Substitutions in a minibinder against glutathione-specific gamma-glutamylcyclotransferase

The target is glutathione-specific gamma-glutamylcyclotransferase from Rhodobacterales.

Target sequence: MSDPFFFGYGSLVNRRTHDYPEAHPARVTGWRRAWRKSARFDRCLLSAVPATEDYIDGLIAAVPGADWAALDEREGGYARHDASAAVRHPVERPLDIAIYAVDLERFPVPGDDDPVLLSYLDVVVQGFHTEFGRAGVDHFFETTENWHVPVLDDRAAPIYPRHQSLIEEETALVDEGLARVGARIVGL

Starting binder sequence: HMTMEEMFAVIEKFQLSHNGNLLKTIDLVRKLKKENGLTEEEFKEFPKFVRYILWEYDPAGQD

A model of the two together, with the target as the first chain:
Amino acid sequence: MSDPFFFGYGSLVNRRTHDYPEAHPARVTGWRRAWRKSARFDRCLLSAVPATEDYIDGLIAAVPGADWAALDEREGGYARHDASAAVRHPVERPLDIAIYAVDLERFPVPGDDDPVLLSYLDVVVQGFHTEFGRAGVDHFFETTENWHVPVLDDRAAPIYPRHQSLIEEETALVDEGLARVGARIVGL
Amino acid sequence: HMTMEEMFAVIEKFQLSHNGNLLKTIDLVRKLKKENGLTEEEFKEFPKFVRYILWEYDPAGQD
Repeated sequence: MSDPFFFGYGSLVNRRTHDYPEAHPARVTGWRRAWRKSARFDRCLLSAVPATEDYIDGLIAAVPGADWAALDEREGGYARHDASAAVRHPVERPLDIAIYAVDLERFPVPGDDDPVLLSYLDVVVQGFHTEFGRAGVDHFFETTENWHVPVLDDRAAPIYPRHQSLIEEETALVDEGLARVGARIVGL
Repeated sequence: HMTMEEMFAVIEKFQLSHNGNLLKTIDLVRKLKKENGLTEEEFKEFPKFVRYILWEYDPAGQD
């Protein structure tokens, strides 16, 4: 009897945002990462989207005792999907792995009034840099859709509740990636 | 000049009536900062409040 795992592809990749054990870098096939519009508010959130020929990097970690309650609360608005067969990971046994994704009809493609928080993106990129290095950060930007949205620069007063302090190298990686995808930055 | 509590109430009402739109809310916060002469230290309290409204009423997007 072993604990189930989640596959995280956004802020869950950053181990500074949680204490889930047995964490490992991993890859899931059949999914893409995209900015989606919140079902209620004019802002972006990050979601996995089914995509037969694609894959994304992320982090798996254990959910001790199958106690999903706290993680389900953190991932409010997302549904859990079985991804066990689709995840390539270094653990030398079969794992039960879930991925969180939103209903694409309820969380549509975002528009020009639906910003991404830079403080959130900083956390995500810090996580990918820690787990996968520069190449992992490049891959994050290459495999994330919908960069047409504005990015709200809230670094001086972070709005994202799990915001992190970045070192200069980390902020440079975020800024370089945003420039490469042609993102429009809006200030506070 | 408004008190901090009065400004927070204006921001909450605005956010709820404008679908939590961050761009419009930030424009309001900038206007309040200018009209009330807020210091940079006082200004830092508003993102914390904007955060409360967003995550209290729409927890999706924390990941």

Every structure and binding effect here comes from computation, not measurement.

What does L22K/R30M do to the binder's affinity for the target? Predicted affinity falls sharply. In the binder's second helix, L22 rests against the target's P115, L117 and L152, while R30 lies on the target's L188 and hydrogen-bonds to the G187 backbone. The variant has no reliable pose. Lysine brings charge to a nonpolar patch and methionine cannot donate that hydrogen bond, so either could be responsible. The starting design remains the parent, the best so far, on which the next round builds.

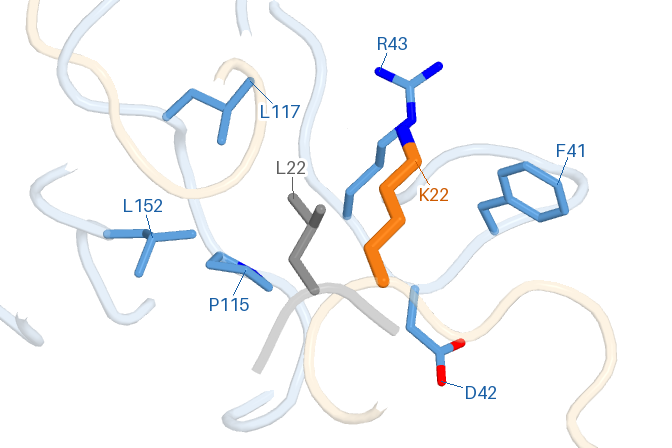
Binder L22K, laid onto the parent's pose, near target P115, L117 and L152, with the old side chain gray, the new one orange and target residues blue. Throughout, dashed lines are the polar contacts of just the one model drawn; the text counts only contacts that most of the models share.

Is L22E, on its own, worth making? Probably not; binding is predicted to fall steeply, and the parent stays. The binder can no longer be placed with confidence. The target's P115, L117 and L152 suit leucine's hydrocarbon, but probably offer a carboxylate nothing in return for the water it must shed.

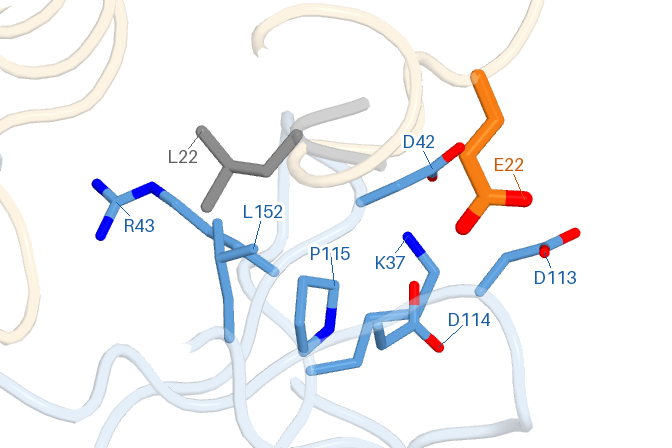
Binder L22E, laid onto the parent's pose, near target D113, P115 and L152.

How about L22Y: good idea or bad? Bad idea, as modelled binding drops, though less than with glutamate. Tyrosine keeps a nonpolar surface to offer the same target patch, but its bulk and hydroxyl may fit poorly. The pose is too uncertain to tell, and we keep leucine.

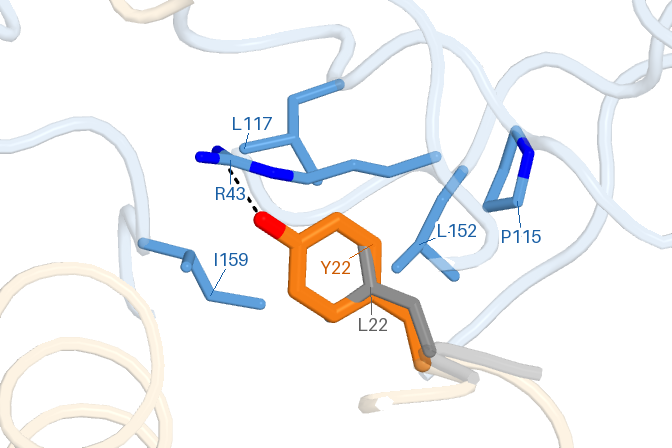
Binder L22Y near target P115, L117 and L152.

How does affinity respond to N21Y? It is predicted to decrease greatly, so the substitution is dropped. From the loop before the second helix, the binder's N21 sits against the target's D42 and hydrogen-bonds to both D42 and the D113 backbone. Tyrosine gives no dependable pose, perhaps because a large ring cannot bridge those partners as the compact amide does.

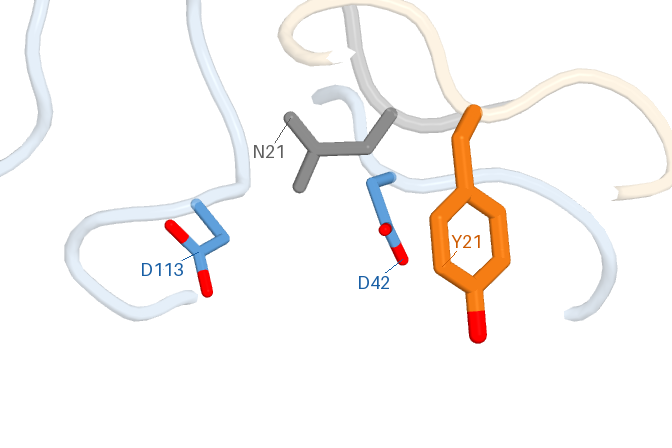
Binder N21Y near target D42 and D113.

Would D63Y be worth it? Not for binding; little change is expected, and the parent stands. The binder's terminal D63 hydrogen-bonds to the target's S11 and L12 but lies close to the like charge of its E75. Tyrosine removes that repulsion and adds packing against the target's Y9 and Y78, while giving up aspartate's side-chain hydrogen bonds. Elsewhere, binder N21 loses target D113 and binder I26 loses target L152. Gains and losses may cancel.

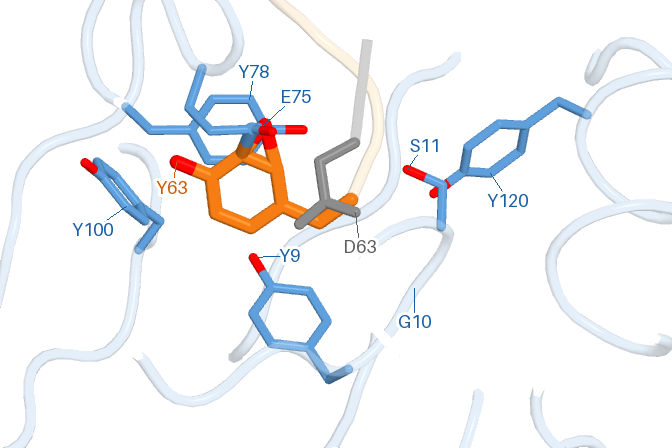
Binder D63Y near target Y9, S11, E75 and Y78.

Is D63H a good idea or a bad one? Neither, really: computed binding holds steady, so aspartate stays. Histidine hydrogen-bonds to the target's E75 and leans on its Y78. That may merely offset the loss of aspartate's side-chain bonds to target S11 and L12, and of the bond from the binder's A60 backbone to target R43.

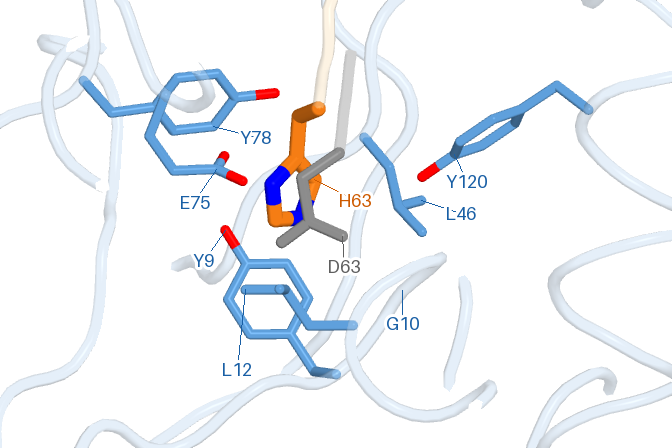
Binder D63H near target L12, E75 and Y78.

What is the effect of D58E/D63H? None is discernible in predicted affinity, and neither substitution is kept. In the binder's tail, E58 preserves D58's hydrogen bond to target S38, packing on F41 and salt bridge with R43, but loses the backbone bond to R43. H63 nestles among target residues including Y9, Y78 and Y100, while binder N21 and L54 lose touch with target D113 and R43, respectively. Broader contact at one position need not improve the whole.

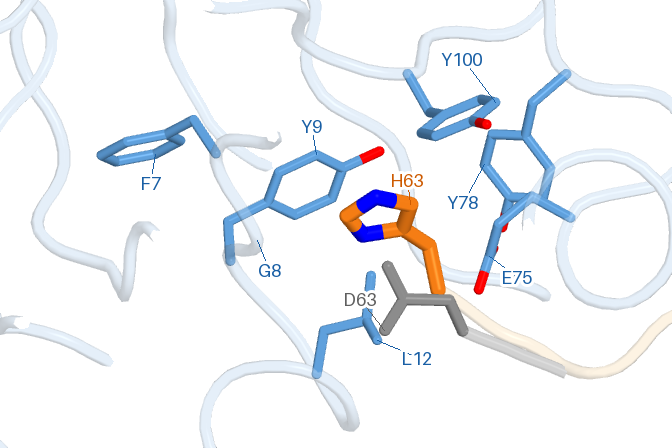
Binder D63H near target Y9, E75, Y78 and Y100.

Is there anything to gain from R51Y/W55L? Probably not; binding is expected to stay about level, and the parent is retained. In the binder's third helix, R51 touches target I159 and bonds to the P158 backbone, while W55 lies against target R43, Y160 and P161. Afterwards, Y51 reaches P161, L55 makes no lasting contact, and binder I26 leaves target L152. The new ring might partly replace the old, but the contacts do not really explain the tolerance.

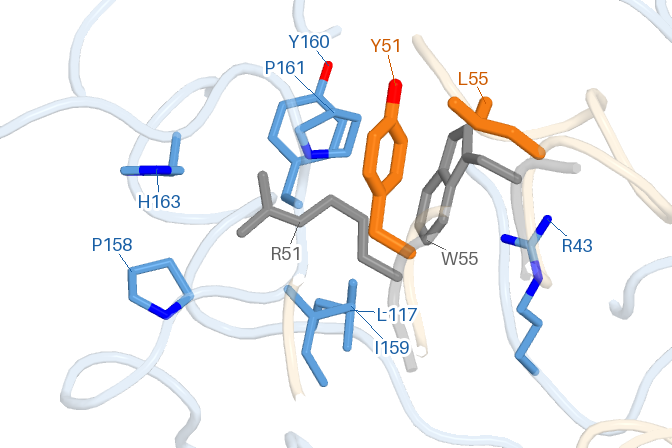
Binder R51Y/W55L near target R43, I159, Y160 and P161.

Does L22Q help or hurt? It hurts badly in the prediction, and leucine stays. No trustworthy pose emerges. Glutamine is uncharged, so charge alone seems not to be the trouble here: the target's P115, L117 and L152 appear to favor a nonpolar side chain of about leucine's size.

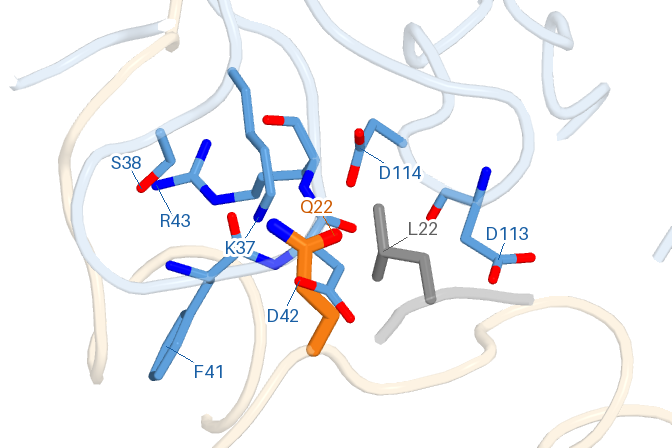
Binder L22Q, laid onto the parent's pose, near target F41, D42 and R43.

What happens to affinity with L16D? The computed affinity decreases, and the parent is unchanged. L16, in the binder's first helix, only grazes the target's R40. An aspartate might seem a natural partner for that arginine, yet the pose becomes uncertain. So slight a contact does not explain the loss; aspartate's low helix propensity is one possible cause.

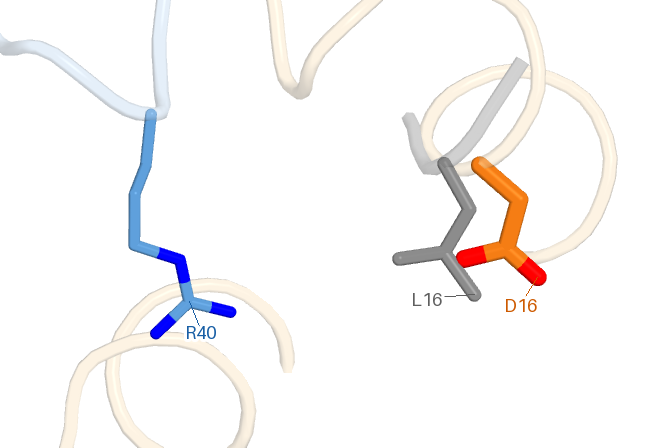
Binder L16D near target R40.

Is D63L worth a try? Probably, yes. A gain in binding is predicted, and this variant becomes the parent. Leucine gives up aspartate's side-chain hydrogen bonds but settles against the target's Y9, L12, E75, Y78 and Y100, with its backbone bonded to S11, E75 and Y120. Tyrosine and histidine also removed the negative charge without a gain, so leucine's shape and nonpolar character probably matter in this setting. The gain comes although binder L22 loses target P115 and binder I26 loses target L152.

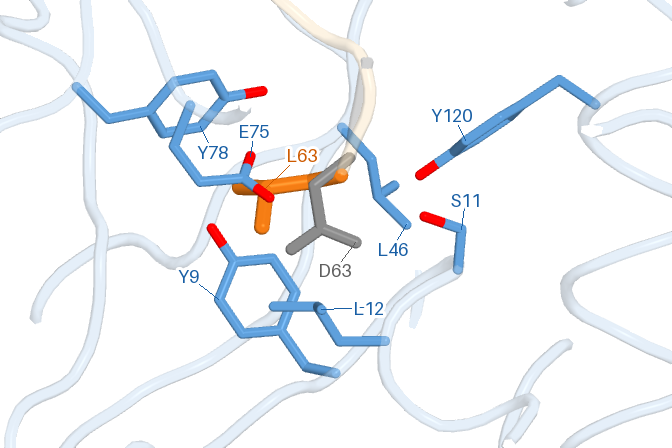
Binder D63L near target Y9, L12, E75 and Y78.

And I26L/L63H, good or bad for binding? Bad; predicted binding drops, and both are set aside. In the binder's second helix, L26 keeps I26's contact with target L188 and adds L152. H63 retains target Y78 but loses leucine's packing on Y9, L12, E75 and Y100. Elsewhere, binder L22 regains target P115, and binder W55 loses a bond to the target's I159 backbone. Thinner packing at the terminus is a plausible cause, but this round does not separate the substitutions.

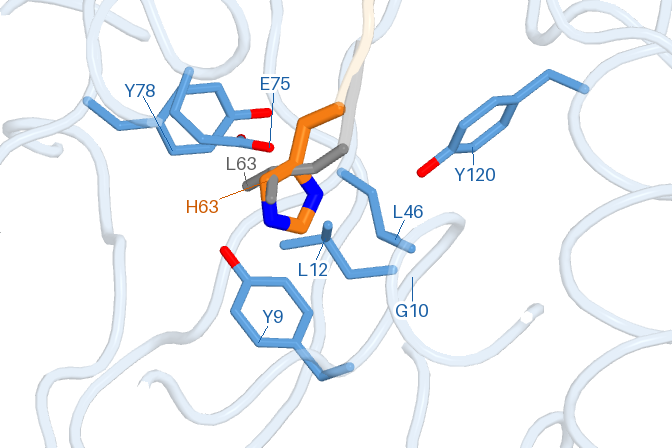
Binder L63H near target Y9, L12, Y78 and Y120.

How does R51S affect affinity? Predicted affinity increases greatly, and S51 joins L63 in the new parent. Arginine hydrogen-bonds to the target's P158 backbone; serine bonds to the I159 backbone instead and still rests against I159. Binder L22 also trades target L152 for P115. A short side chain may let the third helix sit more snugly, without the cost of immobilizing a long, flexible one.

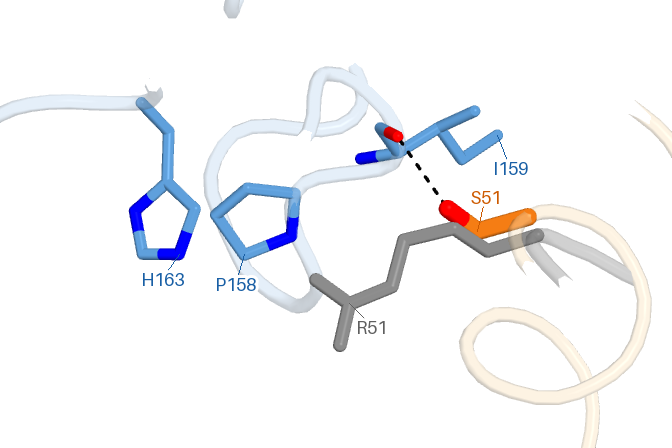
Binder R51S near target P158, I159 and H163.

Would P47V pay off? Probably not on this parent; binding is predicted to fall a long way, and the variant is discarded. P47, in the binder's third helix, contacts the target's A157, and with valine no convincing pose is found. Both residues are small and nonpolar, so that contact does not explain the result.

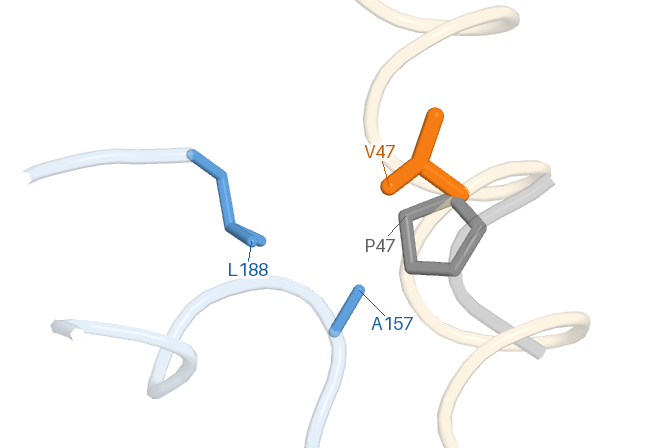
Binder P47V, laid onto the parent's pose, near target A157 and L188.

Is L23I/R30L a good move or a bad one? A bad one: modelled binding drops heavily, the pose is unresolved, and the parent stays. The binder's L23 lies against target D113 and P115, and its R30 hydrogen-bonds to the backbone of target G187 and L188. Leucine at 30 cannot make those side-chain bonds, and isoleucine's branching changes the shape at 23. Either or both may be responsible.

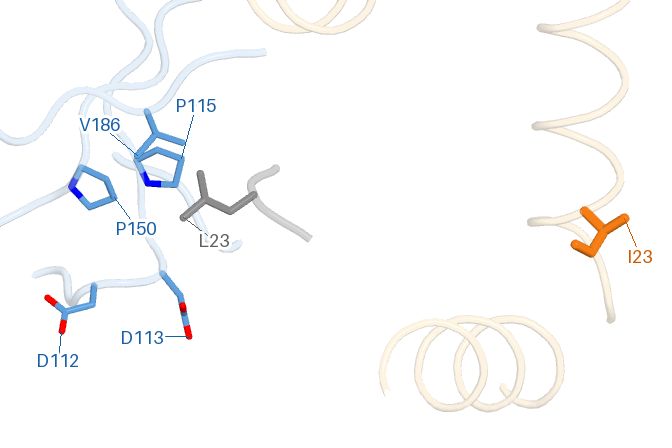
Binder L23I, laid onto the parent's pose, near target D113, P115 and V186.

What does P47V/L63D do to affinity? It increases in the prediction, and both substitutions pass into the parent. V47 keeps proline's contact with target A157 and adds I159, while D63 leaves leucine's pocket and merely brushes target R74, E75 and Y160. Binder Q62 loses its bond to target S11, but binder L22, L23 and F43 gain target L152, V186 and L188, respectively. The helices may seat better as the tail loosens. Still, valine alone was strongly disfavored and leucine earlier beat aspartate, so the gain belongs to the pair, and the contacts do not fully explain it.

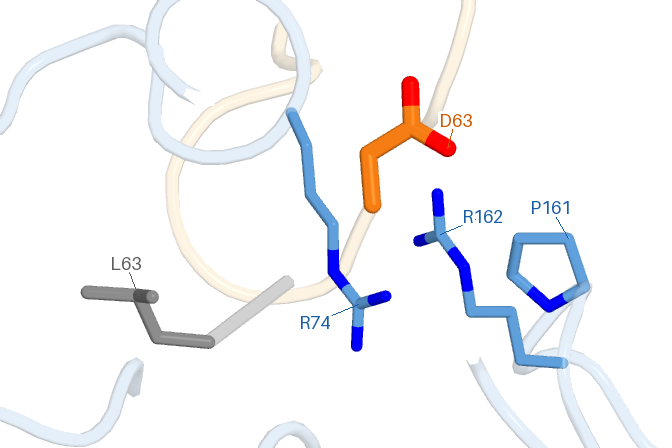
Binder L63D, with the old binder laid onto the new pose, near target R74, P161 and R162.

Is L22K by itself worth making on this parent? Probably not; a large fall in binding is predicted, and leucine is kept. Where L22 meets target P115, L117 and L152, lysine finds no stable partner. The binder shifts: its N19 and N21 let go of target D42, its L23 and T25 bond there through their backbones, and L23 meets target F41. This again suggests that the patch accommodates a polar side chain poorly.

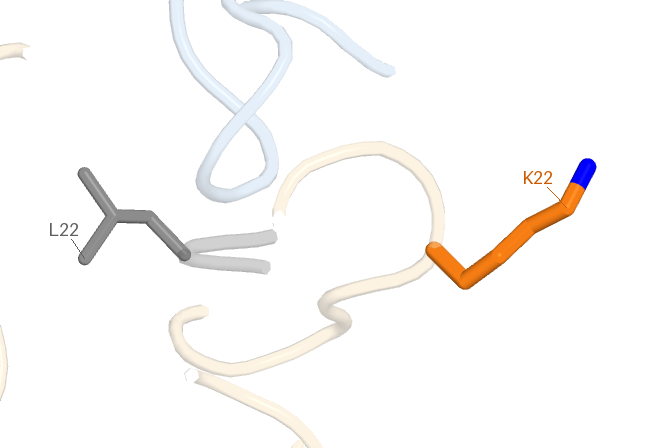
Binder L22K, with the old binder laid onto the new pose.

The best design overall differs from the start by P47V/R51S, with position 63 back at aspartate. Its interface is confidently modelled, and its predicted binding is far better than the start's.

Final binder sequence: HMTMEEMFAVIEKFQLSHNGNLLKTIDLVRKLKKENGLTEEEFKEFVKFVSYILWEYDPAGQD

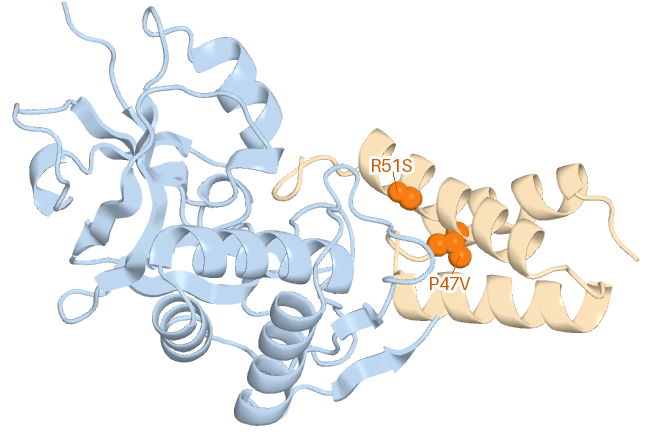
The final complex, with the target pale blue, the binder pale orange and the side chains changed by P47V/R51S as orange spheres.

So what does this target want from a binder? Most clearly, the predictions favor leucine at binder position 22, against the target's P115, L117 and L152, and a compact hydrogen-bonding asparagine at 21, beside target D42 and D113. They favor a small serine at 51, bonded to the target's I159 backbone. Valine at 47 is favored only together with L63D, whereas leucine is the best residue tried at 63 alongside P47 and R51, so those positions should be judged together.

The modelled interface also uses the binder's nonpolar L23, I26 and F43, the hydrogen-bond donor R30 at the target's C-terminus, and L54, W55, Y57 and the acidic D58 around target F41 and R43. None of these is varied alone, and paired substitutions involving 55 or 58 are tolerated. The predictions argue against charged, polar or bulky aromatic residues at 22, tyrosine at 21, aspartate at 16, and the combination L23I/R30L.